# Binder Design on a Phenylalanine-Bearing Strand of Orotate Phosphoribosyltransferase

A phenylalanine stands out on this target: a greasy aromatic ring on a strand that also offers backbone to a partner. The target is orotate phosphoribosyltransferase from a Gammaproteobacteria bacterium, an enzyme of pyrimidine synthesis. The binder is a 90-residue miniprotein. The structures and binding effects described here are computed estimates, and only experiments could confirm them.

Target sequence: MYTRQQEFLEFAYVSGALKFGQFVLNSGRTSPYFLNTGNFSNGADLMKLSGFYADTIAQQFSSEFMLYGPAYKGIPLAAATAVSLNYNHNRSVPFAFDRKEAKDHGELGWIVGAPLTGDVVIVEDVITSGHSVEKAVDIIQKQGAHPMAVVISLDRMEKCVDSEQSAVQQVQERYDVDVLSVATFNDLLEFVDNMRELNDTSNLLKAYGKQFVVD

Starting binder sequence: DDDRFRAAYAARGDDDDDDDDDDGSFRVEAYVADDDDFVLELVPENGSNARAAIQVVRQLARSGQHAMARALARLIREALGDDRFRRLLQ

Predicted complex (target, then binder):
């Protein structure tokens, strides 16, 4: 079956953003894959990526919401996702983003774009430590808005160091938000398993998942 | 191929006293990741010199990134073999 998840992974692979190899992570683990979100740096790729984000959000939520893109990677992505929601789904939603360093009029700093009100979907590329999400949640709540969800490109489903939970699981539990992803590690396994030229990679991914991926 | 590394080997006029070639077949490439972190890839590359990769390990260790330094060193050691790896650490 050709799903949105498989279409996204094919897009990422063909564009060169999804890479297979030997990747040393900040944790000291060696991953057989890496999604280089920096490769989505032209108009065509950003349009496709934001289309996947918009589809993911629109499938989950029919209610009113706005987007928030934490600096810096979330800024272009939130804007492009707002455009895609309007173009592909006829949903014109407000968006906002922050500066990396808030102006000091208290901790509120300054927010660029629409005022933060109501239900807010945070737009990120990935979740690793959850620090960016923590800051976004704090900003949204201080404005009297409700952080409803975070949307990301890929949920690695990878256990945090010294924990049985992934960063996504910790964020959901700690902040009572949904985390939506265009694709997951399990989708990646299916993608690679269906490609004959990636058979060795499939075996490496299965071994990595057995060791480091939740459930 | 990396012409810089090929020219270095061609110009040396090496004797064959080294049982293993020291010309490593890889390099390290860095990618920006989330939260000001980075990811390092050990990339196969014909004619490359493993000395540069060892310098990355040393830089990681000096900056306190010991988990990454150990992981990268392990990958380099697996690619080179123990004897060649020890020589490059001199």
């Amino acid at each position: 079956m050709y799903t949105r998840q498989q279409e996204f992974l094919e897009f990422a692979y063909v564009s060169g953003a999804l890479k297979f190899g030997q990747f040393v992570l900040n944790s000291g683990r060696t991953s057989p894959y890496f999604l280089n979100t920096g490769n989505f740096s032209n108009g065509a790729d950003l349009m496709k990526l934001s289309g996947f984000y918009a589809d993911t959000i629109a499938q989950q939520f029919s209610s009113e919401f706005m987007l928030y893109g934490p600096a810096y990677k979330g800024i272009p992505l939130a804007a492009a996702t707002a455009v895609s929601l309007n173009y592909n789904h006829n949903r014109s939603v407000p968006f906002a983003f922050d500066r990396k360093e808030a102006k000091d009029h208290g901790e509120l700093g300054w927010i660029v774009g629409a005022p933060l009100t109501g239900d807010v979907v945070i737009v990120e590329d990935v979740i690793t430590s959850g620090h960016s999400v923590e800051k976004a949640v704090d900003i949204i709540q201080k404005q009297g808005a409700h952080p409803m969800a975070v949307v990301i490109s890929l949920d690695r489903m990878e256990k945090c160091v010294d924990s049985e939970q992934s960063a996504v699981q910790q964020v959901q539990e700690r902040y009572d938000v949904d985390v939506l992803s265009v694709a997951t590690f399990n989708d990646l396994l299916e993608f690679v398993d269906n490609m004959r030229e990636l058979n060795d990679t499939s075996n490496l991914l299965k071994a990595y998942g057995k060791q480091f991926v939740v459930d | 191929d990396d012409d810089r590394f090929r020219a270095a080997y061609a110009a040396r006029g090496d004797d064959d006293d080294d049982d293993d070639d020291d010309d490593g077949s890889f390099r390290v490439e860095a990618y920006v990741a989330d939260d000001d972190d980075f990811v390092l890839e050990l990339v196969p590359e014909n004619g490359s010199n493993a000395r540069a990769a060892i310098q990355v390990v040393r830089q990681l260790a000096r900056s306190g990134q010991h988990a990454m330094a150990r992981a990268l060193a392990r990958l380099i050691r697996e690619a080179l073999g123990d004897d060649r790896f020890r020589r490059l650490l001199q």

The ring belongs to target Phe23. In the starting model, binder strand 2 lies alongside it: Val39 and Glu41 pack on Phe23, while Leu40 and Leu42 make backbone hydrogen bonds with target Val24 and Gln22. Binder Tyr31, on strand 1, reaches target Lys19, Phe23 and Phe34. Helix 4 adds Met68, Ala71, Leu72 and Leu75, largely around target Val24. Each candidate below is compared with the parent sequence, meaning the best design so far.

## D35L, D37N and A67K

This candidate combined three substitutions, D35L, D37N and A67K. It is predicted to bind far worse, so the parent sequence was kept. Asp35, in a loop, had lightly touched target Thr128, Ser129, His131 and Ser132. Asp37, on strand 2, packed on target Asn26, and Ala67, on helix 4, brushed Asn26, Ser27 and Gly28. The model gave no trustworthy placement for the new side chains. One possible reason is that Leu35 put a nonpolar side chain among mostly polar neighbors.

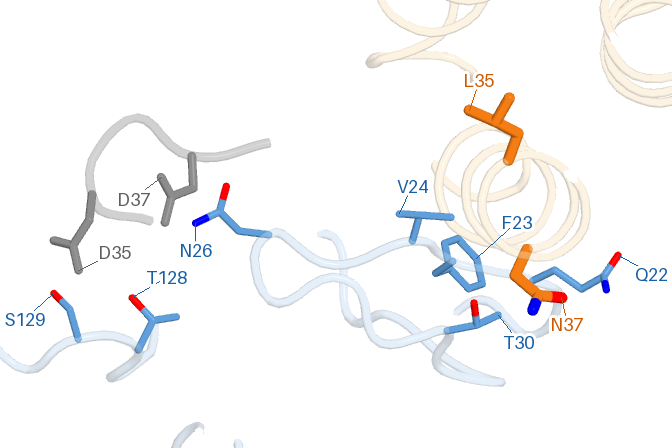
Binder substitutions D35L and D37N near target Asn26, Thr128 and Ser129, with old side chains gray, new ones orange and target residues blue, laid onto the earlier design's pose. Throughout, dashed lines are the polar contacts of just the one model drawn; some don't hold up in repeat predictions, and the text doesn't count them.

## D37L, V39N, E41V and M68S

Here the substitutions were D37L, V39N, E41V and M68S. The candidate ranks far lower than the parent sequence, which carried on unchanged. Val39 had packed on target Phe23, Leu25 and Phe34, with Glu41 also against Phe23. Met68 covered target Val24, Leu25 and Asn26 from the helix, and Asp37 sat on Asn26. The binding pose could not be modelled reliably. Polar Asn39 probably suits the nonpolar cluster less well than valine, though four changes came together.

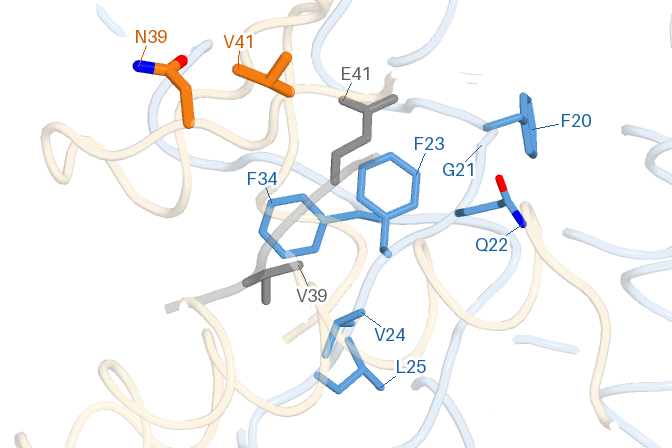
Binder substitutions V39N and E41V beside target Phe23, Leu25 and Phe34, laid onto the earlier design's pose.

## A33I and F38V

Two strand residues changed in this candidate, through A33I and F38V. It is predicted to bind better, and it became the new parent sequence. Ala33 had only grazed target Lys73; Ile33 packs on target Phe34, and its backbone hydrogen-bonds to Lys73. Phe38 had lightly touched target Val24 and Asn26, whereas the backbone of Val38 hydrogen-bonds to Asn26. Asp34 also moved out of reach of the like-charged Glu124 and Asp125, while Asp37 lost its packing on Asn26. The larger nonpolar side chain at 33 likely helps by covering Phe34, but the pair was not separated.

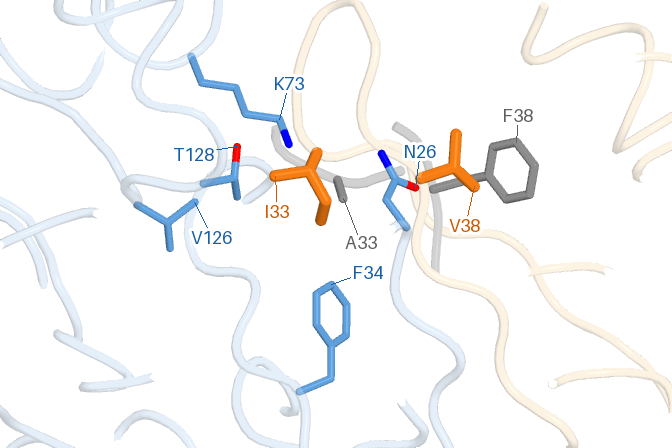
Binder substitutions A33I and F38V near target Asn26, Phe34 and Lys73.

## L42V and I54V

This candidate made two small trims, L42V and I54V. It is expected to have far lower affinity, and the parent sequence remained in place. Residue 42, on strand 2, kept its backbone hydrogen bond with target Gln22. Residue 54, on helix 3, had no steady target contact before or after. The listed contacts therefore do not explain the large drop.

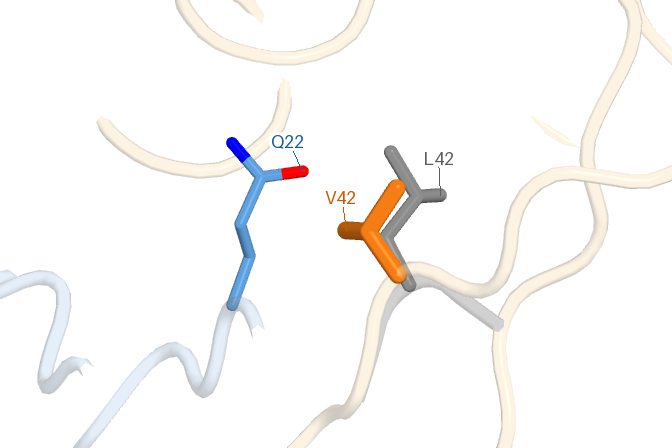
Binder substitution L42V beside target Gln22.

## D35Q and A71L

The next pair was D35Q and A71L. Predicted binding fell far below that of the parent sequence, which was retained. In that parent, Asp35 formed a salt bridge with target Lys100, and Ala71 packed on target Val24 and Gly28. The new pose was too uncertain to show what replaced these contacts. Gln35 has no charge with which to keep the salt bridge, a likely cost, although the bulkier Leu71 could also have contributed.

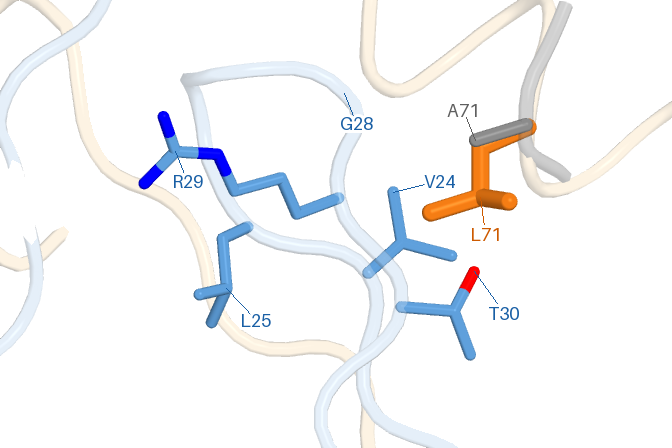
Binder substitution A71L near target Val24 and Gly28, laid onto the earlier design's pose.

## Y31V, D37L and L40T

Three strand positions changed together: Y31V, D37L and L40T. The candidate ranks far lower, leaving the parent sequence as it was. Tyr31 had packed on target Lys19 and Phe34, Asp37 had hydrogen-bonded to target Asn26 and Thr128, and Leu40 had shared a backbone hydrogen bond with Val24. No dependable interface was predicted afterward. A plausible factor is Leu37, whose nonpolar side chain cannot replace aspartate's hydrogen bonds.

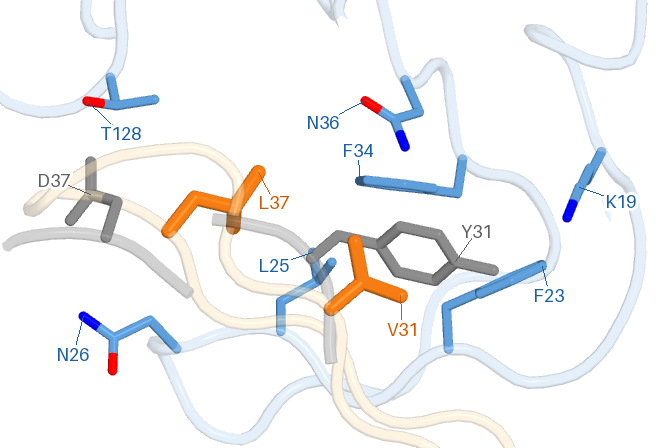
Binder substitutions Y31V and D37L near target Lys19, Asn26, Phe34 and Thr128.

## E41I and E78Q

Two glutamates were replaced in this candidate, by E41I and E78Q. It is predicted to bind far worse, so the parent sequence stood. Ile41 still packed on target Phe23, and Gln78, on helix 4, gained a hydrogen bond to Gln22 where Glu78 had made only slight contact. Elsewhere, Leu42 lost its backbone hydrogen bond with Gln22, and Tyr31 lost its packing on Lys19. Leu75 exchanged Thr30 for Val24, and Asp37 packed on Thr128. The lost strand-to-strand hydrogen bond may be part of the reason.

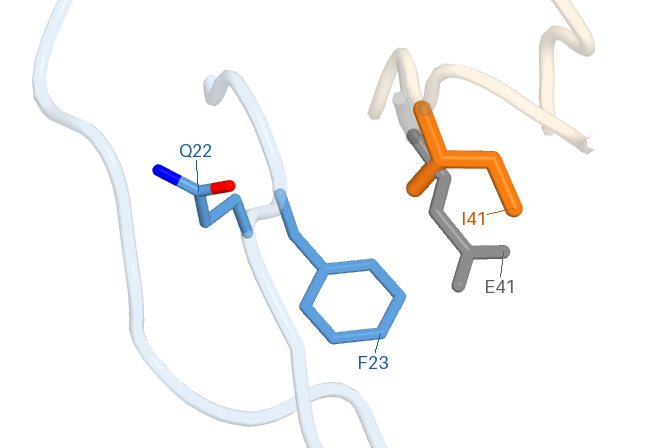
Binder substitution E41I facing target Phe23, with Gln22 nearby.

## Y31W, I33L, D37Q and A71R

This candidate carried Y31W, I33L, D37Q and A71R. Its computed affinity is far lower, and the parent sequence was not replaced. The original residues had packed on target Lys19 and Phe34 (Tyr31), covered Phe34 (Ile33), hydrogen-bonded to Asn26 and Thr128 (Asp37), and packed on Val24 and Gly28 (Ala71). None of the replacements could be placed with confidence. Arg71 is much larger than alanine and charged, which may suit the space beside Val24 and Gly28 poorly.

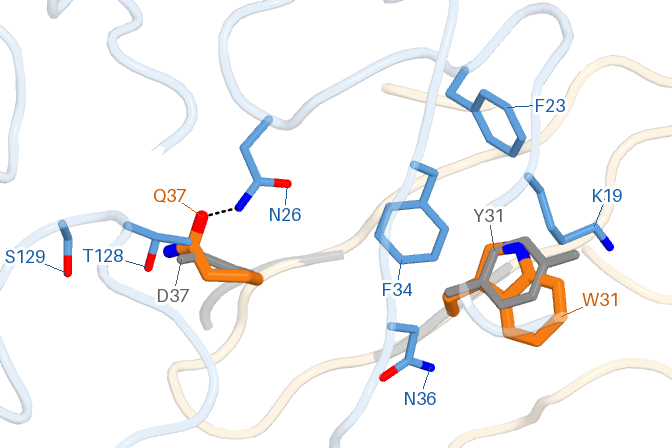
Binder substitutions Y31W and D37Q near target Lys19, Asn26, Phe34 and Thr128.

## L40V, N46P and Q65R

The substitutions here were L40V, N46P and Q65R. This candidate ranks higher and took over as the parent sequence. Val40 preserved the strand's backbone hydrogen bond with target Val24. Position 46, in a loop, had no steady target contact either way, while Arg65, in another loop, only skimmed Asn26. So little changed at the interface that the gain cannot be traced to a particular contact or substitution.

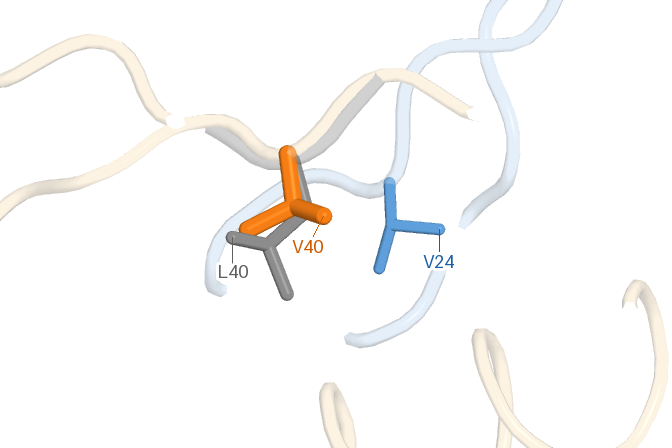
Binder substitution L40V beside target Val24.

## Y31S and D35P

Neighboring parts of the binder changed through Y31S and D35P. The candidate is predicted to bind worse, and the parent sequence was kept. Tyr31 had packed on target Lys19 and Phe34; Ser31 made only a faint contact with Asn36. Pro35 still packed on Lys100 but lost aspartate's salt bridge. Glu41 gained a salt bridge with Lys19, while Val39 lost its packing on Leu25. Small, polar Ser31 has no ring to cover Phe34, which may account for some of the decline.

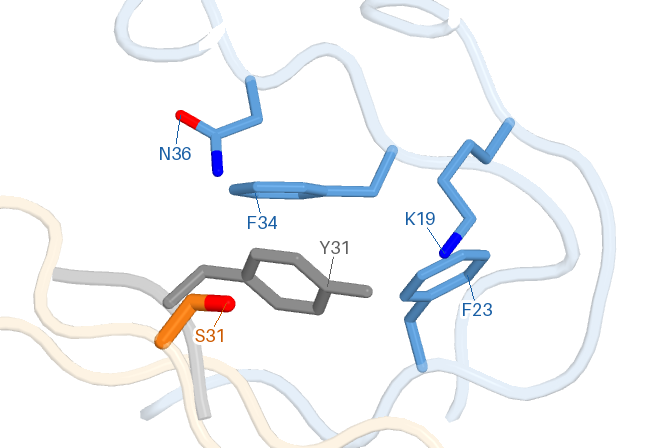
Binder substitution Y31S near target Lys19, Phe34 and Asn36.

## D36T, E41D, L42F and A67L

This candidate brought together D36T, E41D, L42F and A67L. It is expected to show reduced affinity, so the parent sequence continued. Thr36, in a loop, gained a backbone hydrogen bond to target Asn26. Asp41 still packed on Phe23, Phe42 kept the backbone hydrogen bond with Gln22, and Leu67 packed on Ser27. Tyr31 traded its packing on Lys19 for a hydrogen bond. With most contacts kept or gained, the contacts offer no clear reason for the result.

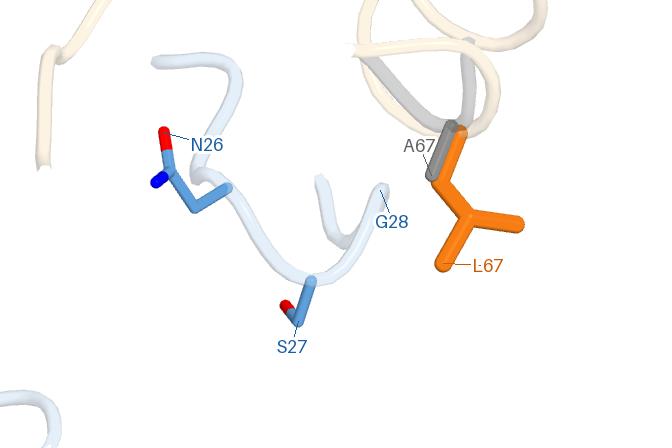
Binder substitution A67L near target Asn26, Ser27 and Gly28.

## V38W, V39W and E41Y

Three large aromatic residues entered strand 2 as V38W, V39W and E41Y. The candidate ranks far below the parent sequence, which was left unaltered. Val38 had made a backbone hydrogen bond to target Asn26, Val39 had packed on Phe23, Leu25 and Phe34, and Glu41 had packed on Phe23. The modelled arrangement was not reliable enough to assign new contacts. The added bulk was probably hard to fit, even next to aromatic target residues.

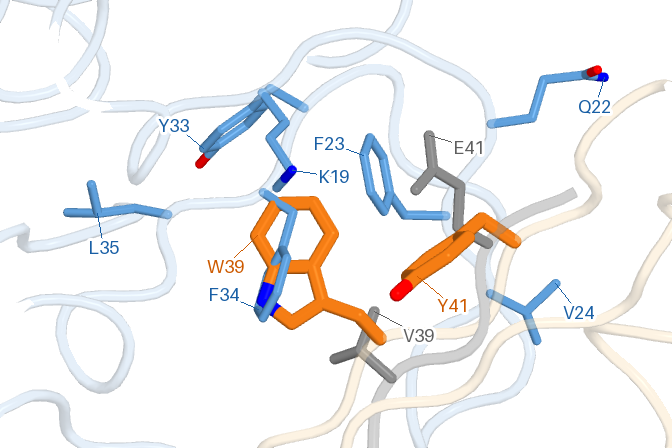
Binder substitutions V39W and E41Y near target Phe23 and Phe34, laid onto the earlier design's pose.

## D1H, D22G, F26V and A67D

Most of this candidate's substitutions, D1H, D22G, F26V and A67D, lay away from the target. It is predicted to bind better and became the parent sequence. Positions 1, 22 and 26 had no steady target contact before or after. Asp67 lightly touched target Ser27 and Gly28, no longer reaching Asn26. Asp37 exchanged its hydrogen bond to Asn26 for packing, Val38 lost its backbone hydrogen bond there, and Ala71 lost its packing on Gly28. These contacts do not explain the improvement.

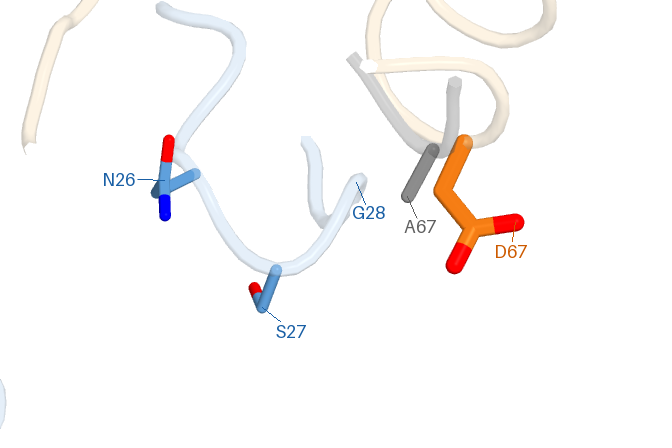
Binder substitution A67D near target Ser27 and Gly28.

## V39D, L42M, L72Y and L75A

This candidate altered both contact surfaces through V39D, L42M, L72Y and L75A. Predicted binding is far worse, and the parent sequence was retained. Val39 had packed on target Phe23, Leu25 and Phe34. Leu42 had hydrogen-bonded with Gln22 through its backbone, Leu72 had made slight contact with Val24, and Leu75 had packed on Gln22 and Thr30. The resulting pose was not dependable. A charged Asp39 is a poor match for that nonpolar cluster, a likely contributor.

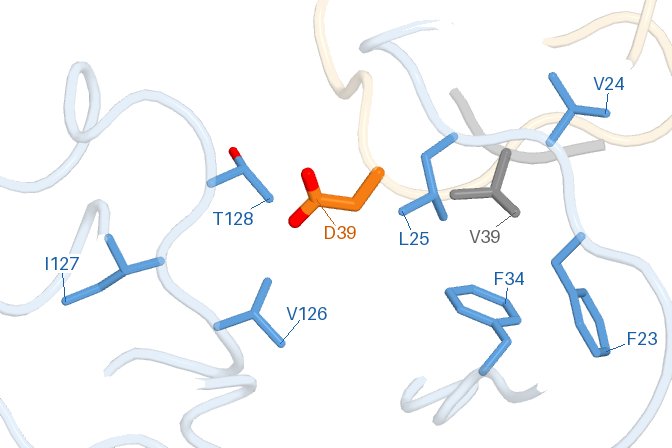
Binder substitution V39D near target Phe23, Leu25 and Phe34, laid onto the earlier design's pose.

## A10L and E78A

The substitutions here were A10L, on helix 1, and E78A, on helix 4. The candidate ranks about level with the parent sequence, which was kept. Neither position had a steady target contact before or after. Elsewhere, Asp37 and the backbone of Val38 gained hydrogen bonds to target Asn26, and Ala71 packed on Gly28. Those gains came with no clear change in predicted affinity.

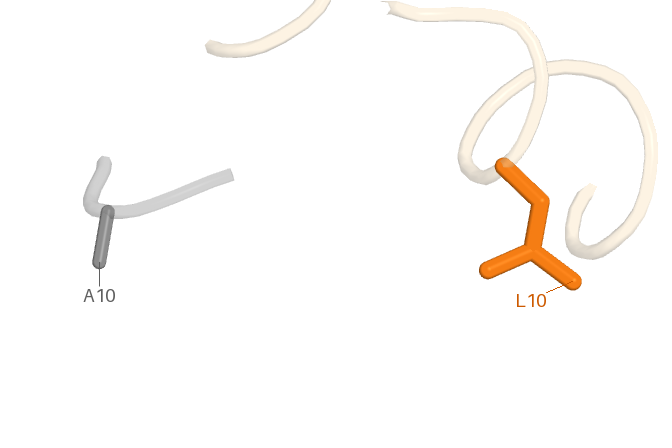
Binder substitution A10L, with the old binder laid onto the new pose and no target residue close enough to be drawn.

## The final design

The overall best is the parent sequence that came from D1H, D22G, F26V and A67D, which also carries A33I, F38V, L40V, N46P and Q65R. It is predicted to bind far better than the starting design, with a confidently modelled interface.

Final binder sequence: HDDRFRAAYAARGDDDDDDDDGDGSVRVEAYVIDDDDVVVELVPEPGSNARAAIQVVRQLARSGRHDMARALARLIREALGDDRFRRLLQ

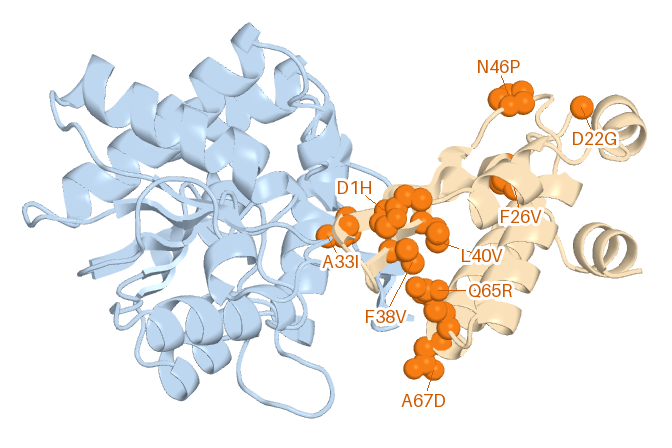
The whole final complex, with the target pale blue, the binder pale orange and side chains that differ from the start shown as orange spheres.

## What this target wants from a binder

The predictions favor a binder strand that pairs with target Gln22 and Val24 through its backbone. Valine at 40 and leucine at 42 serve in the final design, but keeping the hydrogen bond at 42 was not enough to protect predicted affinity.

Around Phe23, Leu25 and Phe34, they favor a compact nonpolar side chain at 39. Asparagine, aspartate and tryptophan there all appeared in candidates that ranked far lower. Tyrosine at 31 and isoleucine at 33 add cover over Phe34. Glutamate at 41 packs on Phe23, and no candidate that replaced it ranked higher.

Near the polar edge, aspartate at 35 can pair with Lys100, and aspartate at 37 can engage Asn26 and Thr128. Substitutions at either position came only in candidates with poorer predictions. On the helix, the final design keeps Met68, small Ala71 and Leu75 against the target; leucine or arginine at 71 is best treated with caution.

These lessons remain tentative because every candidate combined substitutions. The safest reading is to preserve the paired strand, keep polar or charged groups out of the nonpolar cluster, avoid excess bulk, and retain the aspartates facing Lys100, Asn26 and Thr128.